# Refining a minibinder against a Brucella GGDEF domain protein

The target was a GGDEF domain-containing protein from Brucella melitensis, possibly a single domain of it, and the binder was a 63-residue miniprotein. All structures and effects on binding described here came from computer prediction, with no laboratory measurement.

Target sequence: LNAINDSFGHGVGDRALKLIAFALQYVTRKGDLVGRIGGEEFCVFLPGASGETGVRVAQRIRAEVENTPFHTTEYQVYPLTISIGVASAPKSETNSQVLSRADRCLYLAKQRGRNCVVFDEESAPITGASVVSINSGREAARGQA

Starting design: EPFYMYEYYFDSDDDDAELKPKPIEFPANPSEEDLARFRANLLAVAARLKRRHGGRGVIILVS

Computed backbone of the complex, before any changes:
Amino acid sequence: LNAINDSFGHGVGDRALKLIAFALQYVTRKGDLVGRIGGEEFCVFLPGASGETGVRVAQRIRAEVENTPFHTTEYQVYPLTISIGVASAPKSETNSQVLSRADRCLYLAKQRGRNCVVFDEESAPITGASVVSINSGREAARGQA
Amino acid sequence: EPFYMYEYYFDSDDDDAELKPKPIEFPANPSEEDLARFRANLLAVAARLKRRHGGRGVIILVS
């Protein structure tokens, strides 16, 4: 998103954020929470969902953004993509702790080349999807807007 | 043209409080204070929903 603002100006960047917000609201259902929590970050909470469901919803969101044409000008379409971190919220963890795990996963998704979903495997076994879940626990993400 | 998102809130502190939607205009240039408020509200509502659903749920972060 910063690259879009630098290349095309803040007005175009705002439209990219709106496209993402629309995709989030389109994919989610009544009872799910969607909110903006950073200048370029959104959070979704799926009450009662399993980790498997969370990953499936995340992939649908990623695909929706990737497959929606984003026009930077009348003549140009930009390949807009998002990166996604997913964490299950077990009973024993506070929301801050779960958010921190999801944020770590998001950082890894960006480091792995973006346009992908990373899930914290601690929450549940996954069906063998290629997930890099290193229990290093480092908060190395630059969440600065 | 303004773009709207829906933000949810509980109408009371009671266990049977109703979760209600509130339309908010998508801010073009939110302050750091605004973003902190959005995050805190989302986490608070999520915590109450988590409790209602057996302590389970999923957080998805998107950037």
């Amino acid at each position: 998103l910063n690259a879009i603002n630098d290349s095309f100006g803040h007005g175009v960047g705002d439209r990219a954020l709106k496209l993402i917000a629309f995709a989030l609201q389109y994919v989610t259902r009544k009872g799910d929470l969607v909110g903006r929590i950073g200048g370029e970050e959104f959070c979704v909470f799926l009450p009662g969902a399993s980790g498997e469901t969370g990953v499936r919803v995340a992939q649908r969101i990623r695909a929706e953004v990737e497959n929606t044409p984003f026009h930077t000008t009348e003549y140009q379409v930009y390949p807009l993509t998002i990166s996604i971190g997913v964490a299950s919220a077990p009973k024993s963890e506070t929301n801050s702790q779960v958010l921190s795990r999801a944020d770590r996963c998001l950082y890894l998704a960006k480091q792995r080349g973006r346009n992908c979903v990373v899930f914290d495997e601690e929450s549940a076994p996954i069906t063998g999807a290629s997930v890099v879940s290193i229990n290093s626990g480092r908060e190395a993400a630059r969440g600065q807007a | 043209e303004p773009f709207y998102m829906y933000e949810y809130y509980f109408d009371s502190d009671d266990d049977d409080a109703e979760l209600k939607p509130k339309p908010i205009e998508f801010p073009a240039n939110p302050s750091e204070e605004d973003l902190a408020r959005f995050r805190a509200n989302l986490l608070a509502v999520a915590a109450r929903l988590k409790r209602r659903h057996g302590g389970r749920g999923v957080i998805i972060l998107v950037s």

The binder's last strand, G57 to S63, lay between two target strands, making backbone hydrogen bonds to target F42, V44 and L46 on one side and S83, G85, A87 and A89 on the other. Its helix rested against target L33, F45, P47 and L99, while F3 and M5 reached target A21.

Each design was compared with the parent sequence, the best one found up to that point. Substitutions arrived in groups, so their individual roles are inferences. Residues belong to the binder unless labelled as the target's.

## 1. R39N and V62L

The modeled complex suggested that R39N with V62L loosened binding. The shorter N39 hydrogen-bonded to the backbone of target I37 but no longer reached target L99. L62 added packing against target L24 and F42, yet neighboring S63 lost two contacts, so the extra bulk may have displaced the strand's end.

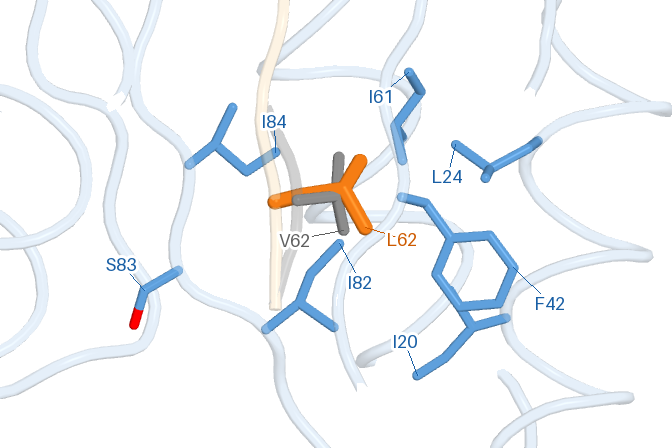
V62L near target L24, F42, I82 and I84, with the old side chain gray, the new one orange and target residues blue. Only one of the repeated predictions is pictured each time, with dashes for its possible hydrogen bonds; the text counts only contacts that most of the models share.

## 2. A47H, V62S and S63Q

With A47H, V62S and S63Q installed, the binder was predicted to be about equivalent, and the parent sequence stayed. Position 47 only grazed the target either way. S62 gave up packing on target I82 and I84, while Q63 kept the hydrogen bond to target K110 and lay against target E40 and E41, perhaps offsetting that loss.

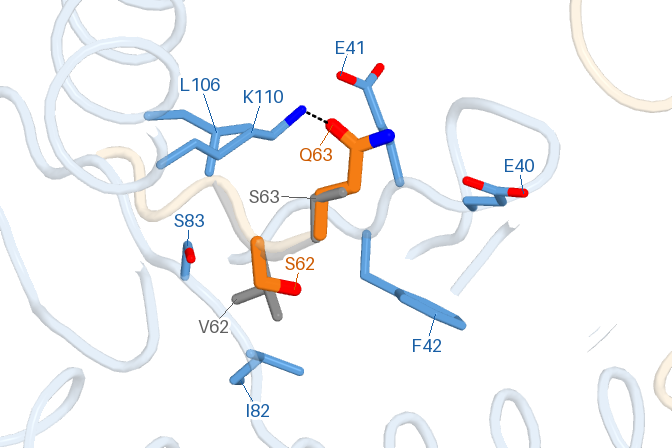
V62S and S63Q among target E40, E41, I82 and K110.

## 3. E1Q and L35G

The computed affinity of the E1Q, L35G variant came out behind. Position 1 had hardly been involved, but helix residue L35 had packed on target G38. Glycine removed that contact and, being a poor helix former, may also have made the helix less stable.

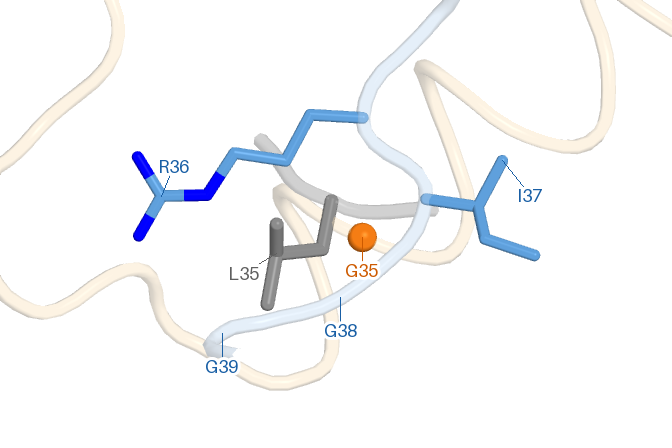
L35G beside target R36 to G39.

## 4. F3N and S63P

The model suggested that F3N with S63P hindered recognition of the target. The small, polar N3 gave up the ring's packing on target K18, A21 and F22. Proline, which has neither a backbone NH nor a hydroxyl, lost the hydrogen bonds from position 63 to target E40, S83 and K110.

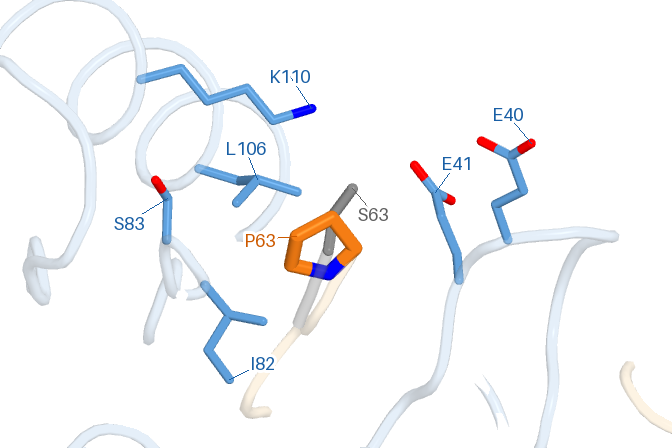
S63P with target E40, S83, L106 and K110.

## 5. E33A, F38Q and L61A

The E33A, F38Q and L61A changes seemed to help predicted binding, and this design became the parent sequence. Positions 33 and 38 made little or no target contact. On the last strand, A61 kept the backbone bond to target G85 and packed on target A102 and L106, giving up leucine's contacts with target C43, L99 and D103. A smaller side chain may have let the strand settle more comfortably, though the other two substitutions could have contributed.

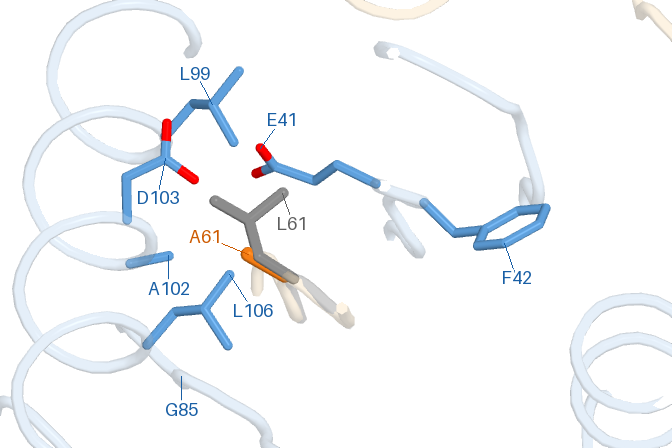
L61A facing target G85, L99, A102 and L106.

## 6. L42T and V58N

In the modeled complex, L42T with V58N loosened binding greatly. In the helix, T42 touched target L33 instead of G35 and C43. N58 formed hydrogen bonds to target A49, S50 and S88 but lost valine's packing on target L46 and A49. Polar bonds were probably a poor trade for nonpolar contact here.

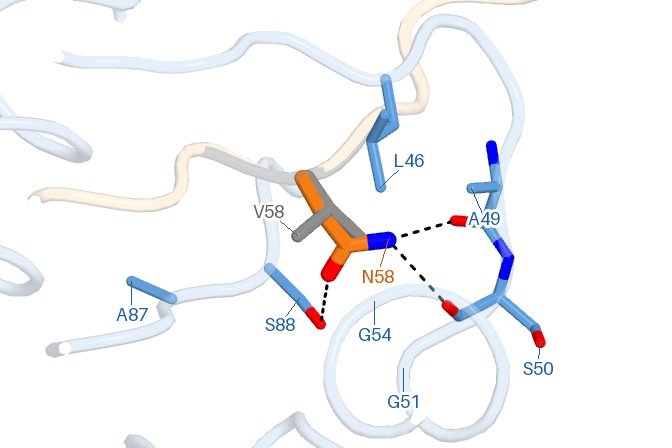
V58N among target L46, A49, S50 and S88.

## 7. A61W and S63Y

With A61W and S63Y installed, the binder was predicted to be inferior. Tryptophan reached additional target residues, I37, E41 and D103, but may have crowded the strand. Y63 lost serine's hydrogen bonds to target E40 and K110.

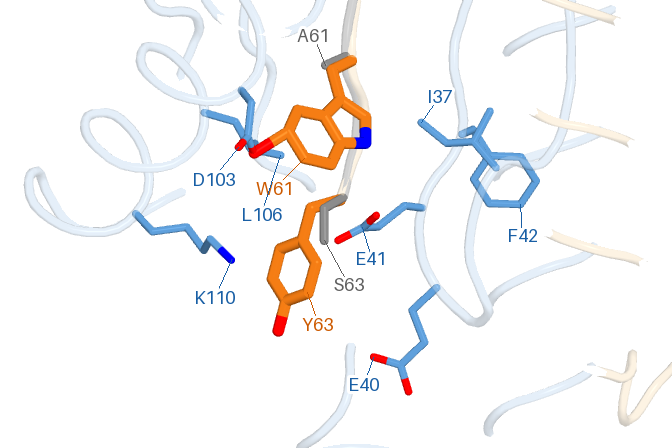
A61W and S63Y near target I37, E41, L106 and K110.

## 8. L19Q, L49E and S63A

The predicted affinity of the L19Q, L49E, S63A variant fell far behind. L19 had been marginal to the interface. E49 lost contact with target L33 and placed a charge against nonpolar target F45 and P47, probably a costly move. A63 had no hydroxyl to bond with target K110.

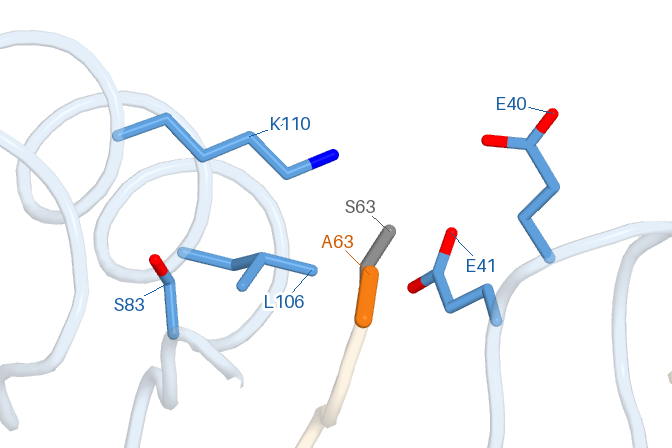
S63A beside target E40, E41, L106 and K110.

## 9. F26W, L49A and K50E

The model indicated that F26W, L49A and K50E together hindered recognition. W26 kept the loop's packing and added a hydrogen bond to target D14. However, A49 no longer reached target L33 or F45, and E50 traded lysine's bonds to the backbone of target P90 and E93 for one to target N95. These helix losses may have outweighed any gain.

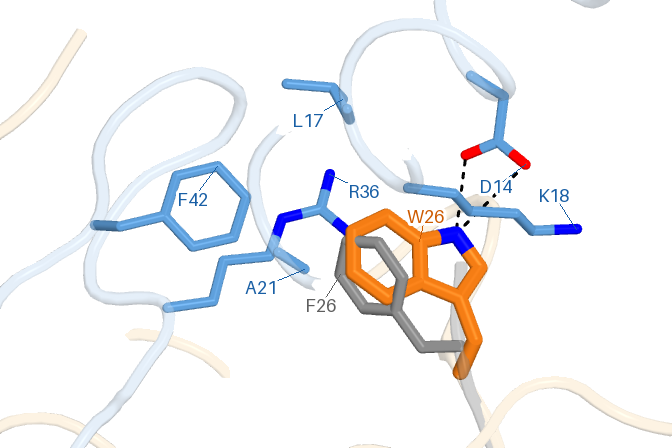
F26W against target D14, L17, K18, R36 and F42.

## 10. L43T, A47F and A61L

The L43T, A47F and A61L changes appeared to hurt computed binding. T43 lost leucine's packing on target S96 and L99, while F47 settled against target N95. Restoring L61 recovered its original contacts without rescuing the design, consistent with a preference for alanine but not proof of one.

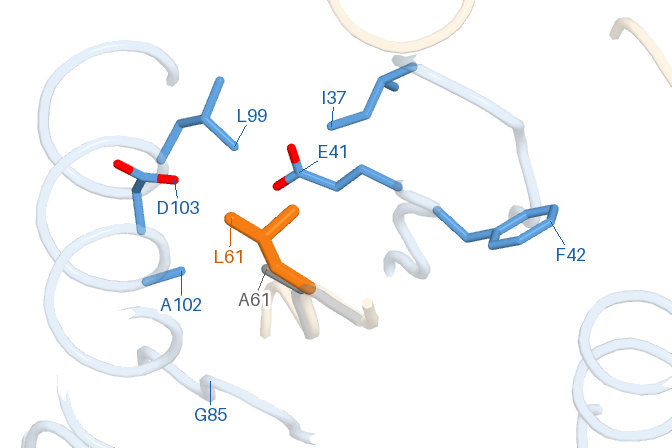
A61L near target L99, A102 and D103.

## 11. R39M, L49N and G55Y

The modeled complex pointed to much looser binding with R39M, L49N and G55Y. M39 kept target I37 but lost target L99, and polar N49 all but left the nonpolar patch that leucine had covered. Y55 touched target G48 but lost the backbone bond to target K91, possibly because the loop needed glycine's flexibility.

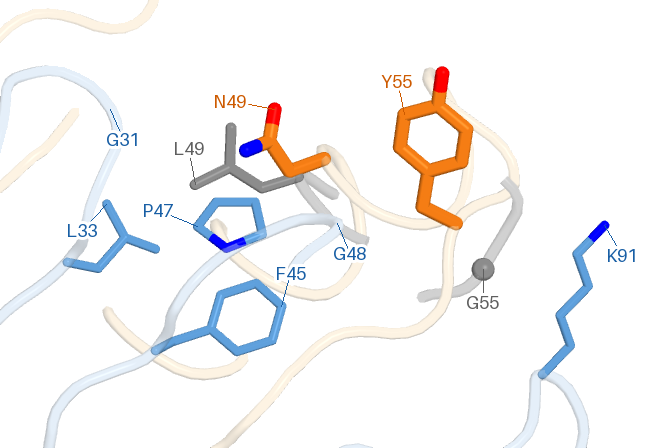
L49N and G55Y with target L33, F45, P47, G48 and K91.

## 12. V45I, L49F and I59L

Carrying V45I, L49F and I59L, the binder was expected to be far inferior. I45 and L59 kept their predecessors' contacts, while F49 lost target F45. The contacts did little to explain so large a drop, though side-chain shape may have mattered in this closely packed region.

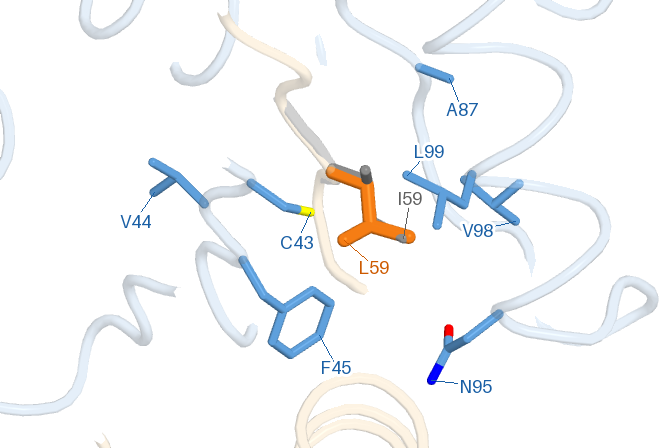
I59L among target F45, N95, V98 and L99.

## 13. F26L, A46T and V58S

The computed affinity of the F26L, A46T, V58S variant came out far behind. L26 lost target L17, A21 and F42, and T46 in the helix added a hydrogen bond to target N95. Like asparagine earlier, S58 bonded to the backbone of target A49 and S50 while giving up nonpolar packing, again suggesting that this site preferred valine.

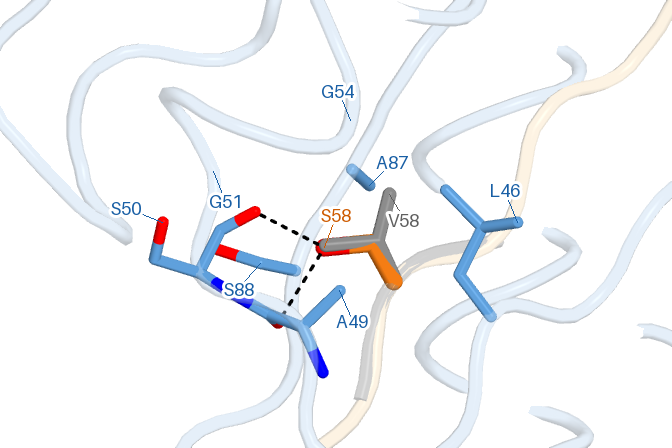
V58S near target L46, A49, S50 and G54.

## 14. P21K and P27K

The model suggested that P21K with P27K enhanced recognition, and both were carried into a new parent sequence. Position 21 had no steady target contact before or after. K27 made a backbone hydrogen bond to target R36, which P27 had made in the starting design but not in the most recent parent. Y6 and Y8 also gained contacts with target Q25 and V34. Removing the prolines may have let this region adjust, since neither lysine side chain found a target partner.

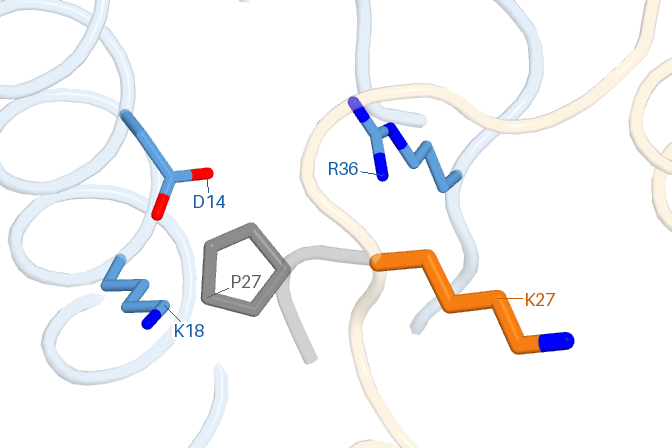
P27K near target D14, K18 and R36.

## 15. M5Y, V58A and I60L

The M5Y, V58A and I60L changes seemed to hurt predicted affinity. Y5 gained hydrogen bonds to the backbone of target V34, G35 and R36 but lost target F42. A58 lost target A49 and G54, and L60 traded target V57 for G54 and I84. Replacing two β-branched residues, which suit strands, may have weakened the pairing.

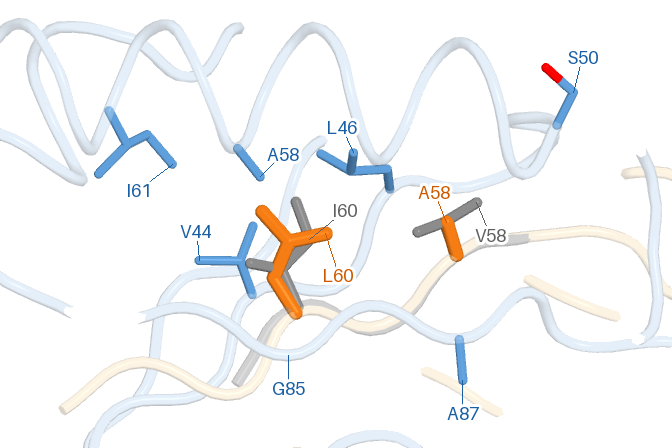
V58A and I60L with target V44, L46 and A58.

## 16. F26Y, L43F and A61D

According to the modeled complex, F26Y, L43F and A61D loosened binding. Y26 hydrogen-bonded to target R36 but lost target L17 and F42, and F43 moved off target N95 and S96. D61 put a negative charge close to target E41 and D103, where repulsion was likely.

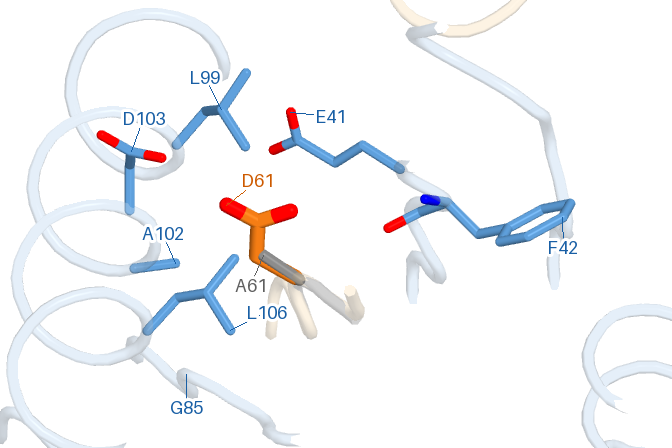
A61D near target E41, A102, D103 and L106.

## 17. F3E, G57I and S63Y

With F3E, G57I and S63Y in place, the binder was predicted to be far inferior. E3 lost target A21 and F22, and Y63 lost the hydrogen bond to target K110. I57 kept its backbone bond to target A89 but pushed a branched side chain against target F45, P47 and N95, perhaps into space too tight for it.

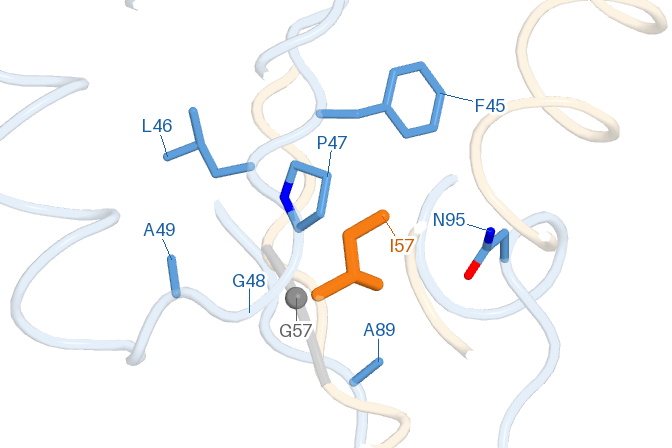
G57I among target F45, P47, A89 and N95.

## 18. M5R, A46K and G55M

The predicted affinity of the M5R, A46K, G55M variant came out far behind, and the model could not place the binder reliably. M5 had packed on nonpolar target residues and A46 on target F45, so long, charged replacements were plausibly disruptive. G55 had only skimmed the target. No new contacts could be trusted.

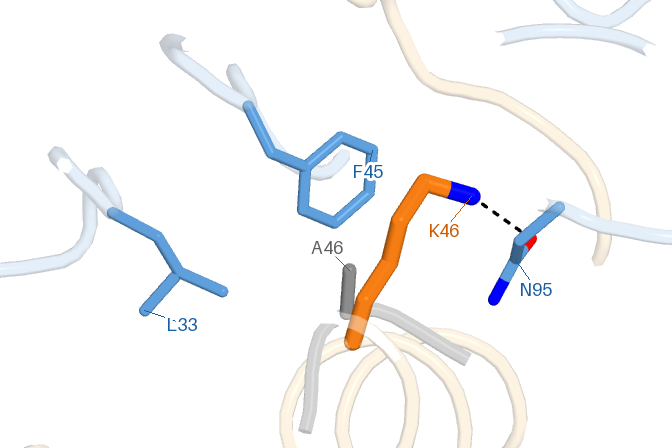
A46K with target L33, F45 and N95.

## What this target wants from a binder

The best design overall was design 14, which carried P21K, P27K, E33A, F38Q and L61A. It had a confidently modeled interface and was predicted to bind far better than the starting design.

Final sequence: EPFYMYEYYFDSDDDDAELKKKPIEFKANPSEADLARQRANLLAVAARLKRRHGGRGVIIAVS

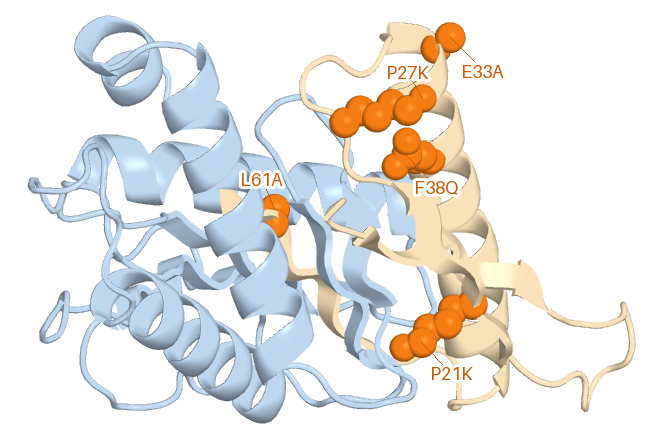
The final complex, with the target pale blue, the binder pale orange and side chains that differ from the start as orange spheres.

The predictions favored a strand at positions 57 to 63 paired with the target along both edges. It did best with glycine at 57, β-branched nonpolar residues at 58 to 60, alanine at 61, and a polar residue at 63 able to bond with target K110. Valine was retained at 62, although serine there was tolerated alongside Q63.

In the helix, the predictions favored leucines at 42, 43 and 49 and a small A46, covering target L33, F45, P47 and L99, with K50 reaching the target backbone. Aromatic F3 and F26 and nonpolar M5 covered the area around target K18, A21 and F42, and lysines were preferred as a pair over the prolines at 21 and 27.

With the caution that no substitution was tested alone, the predictions argued against polar residues at 49 or 58, bulk at 57 or 61, and negative charge near target E41 and D103. Extra contacts and hydrogen bonds often appeared in poorer designs, so the predictions favored preserving a close nonpolar fit over adding new interactions.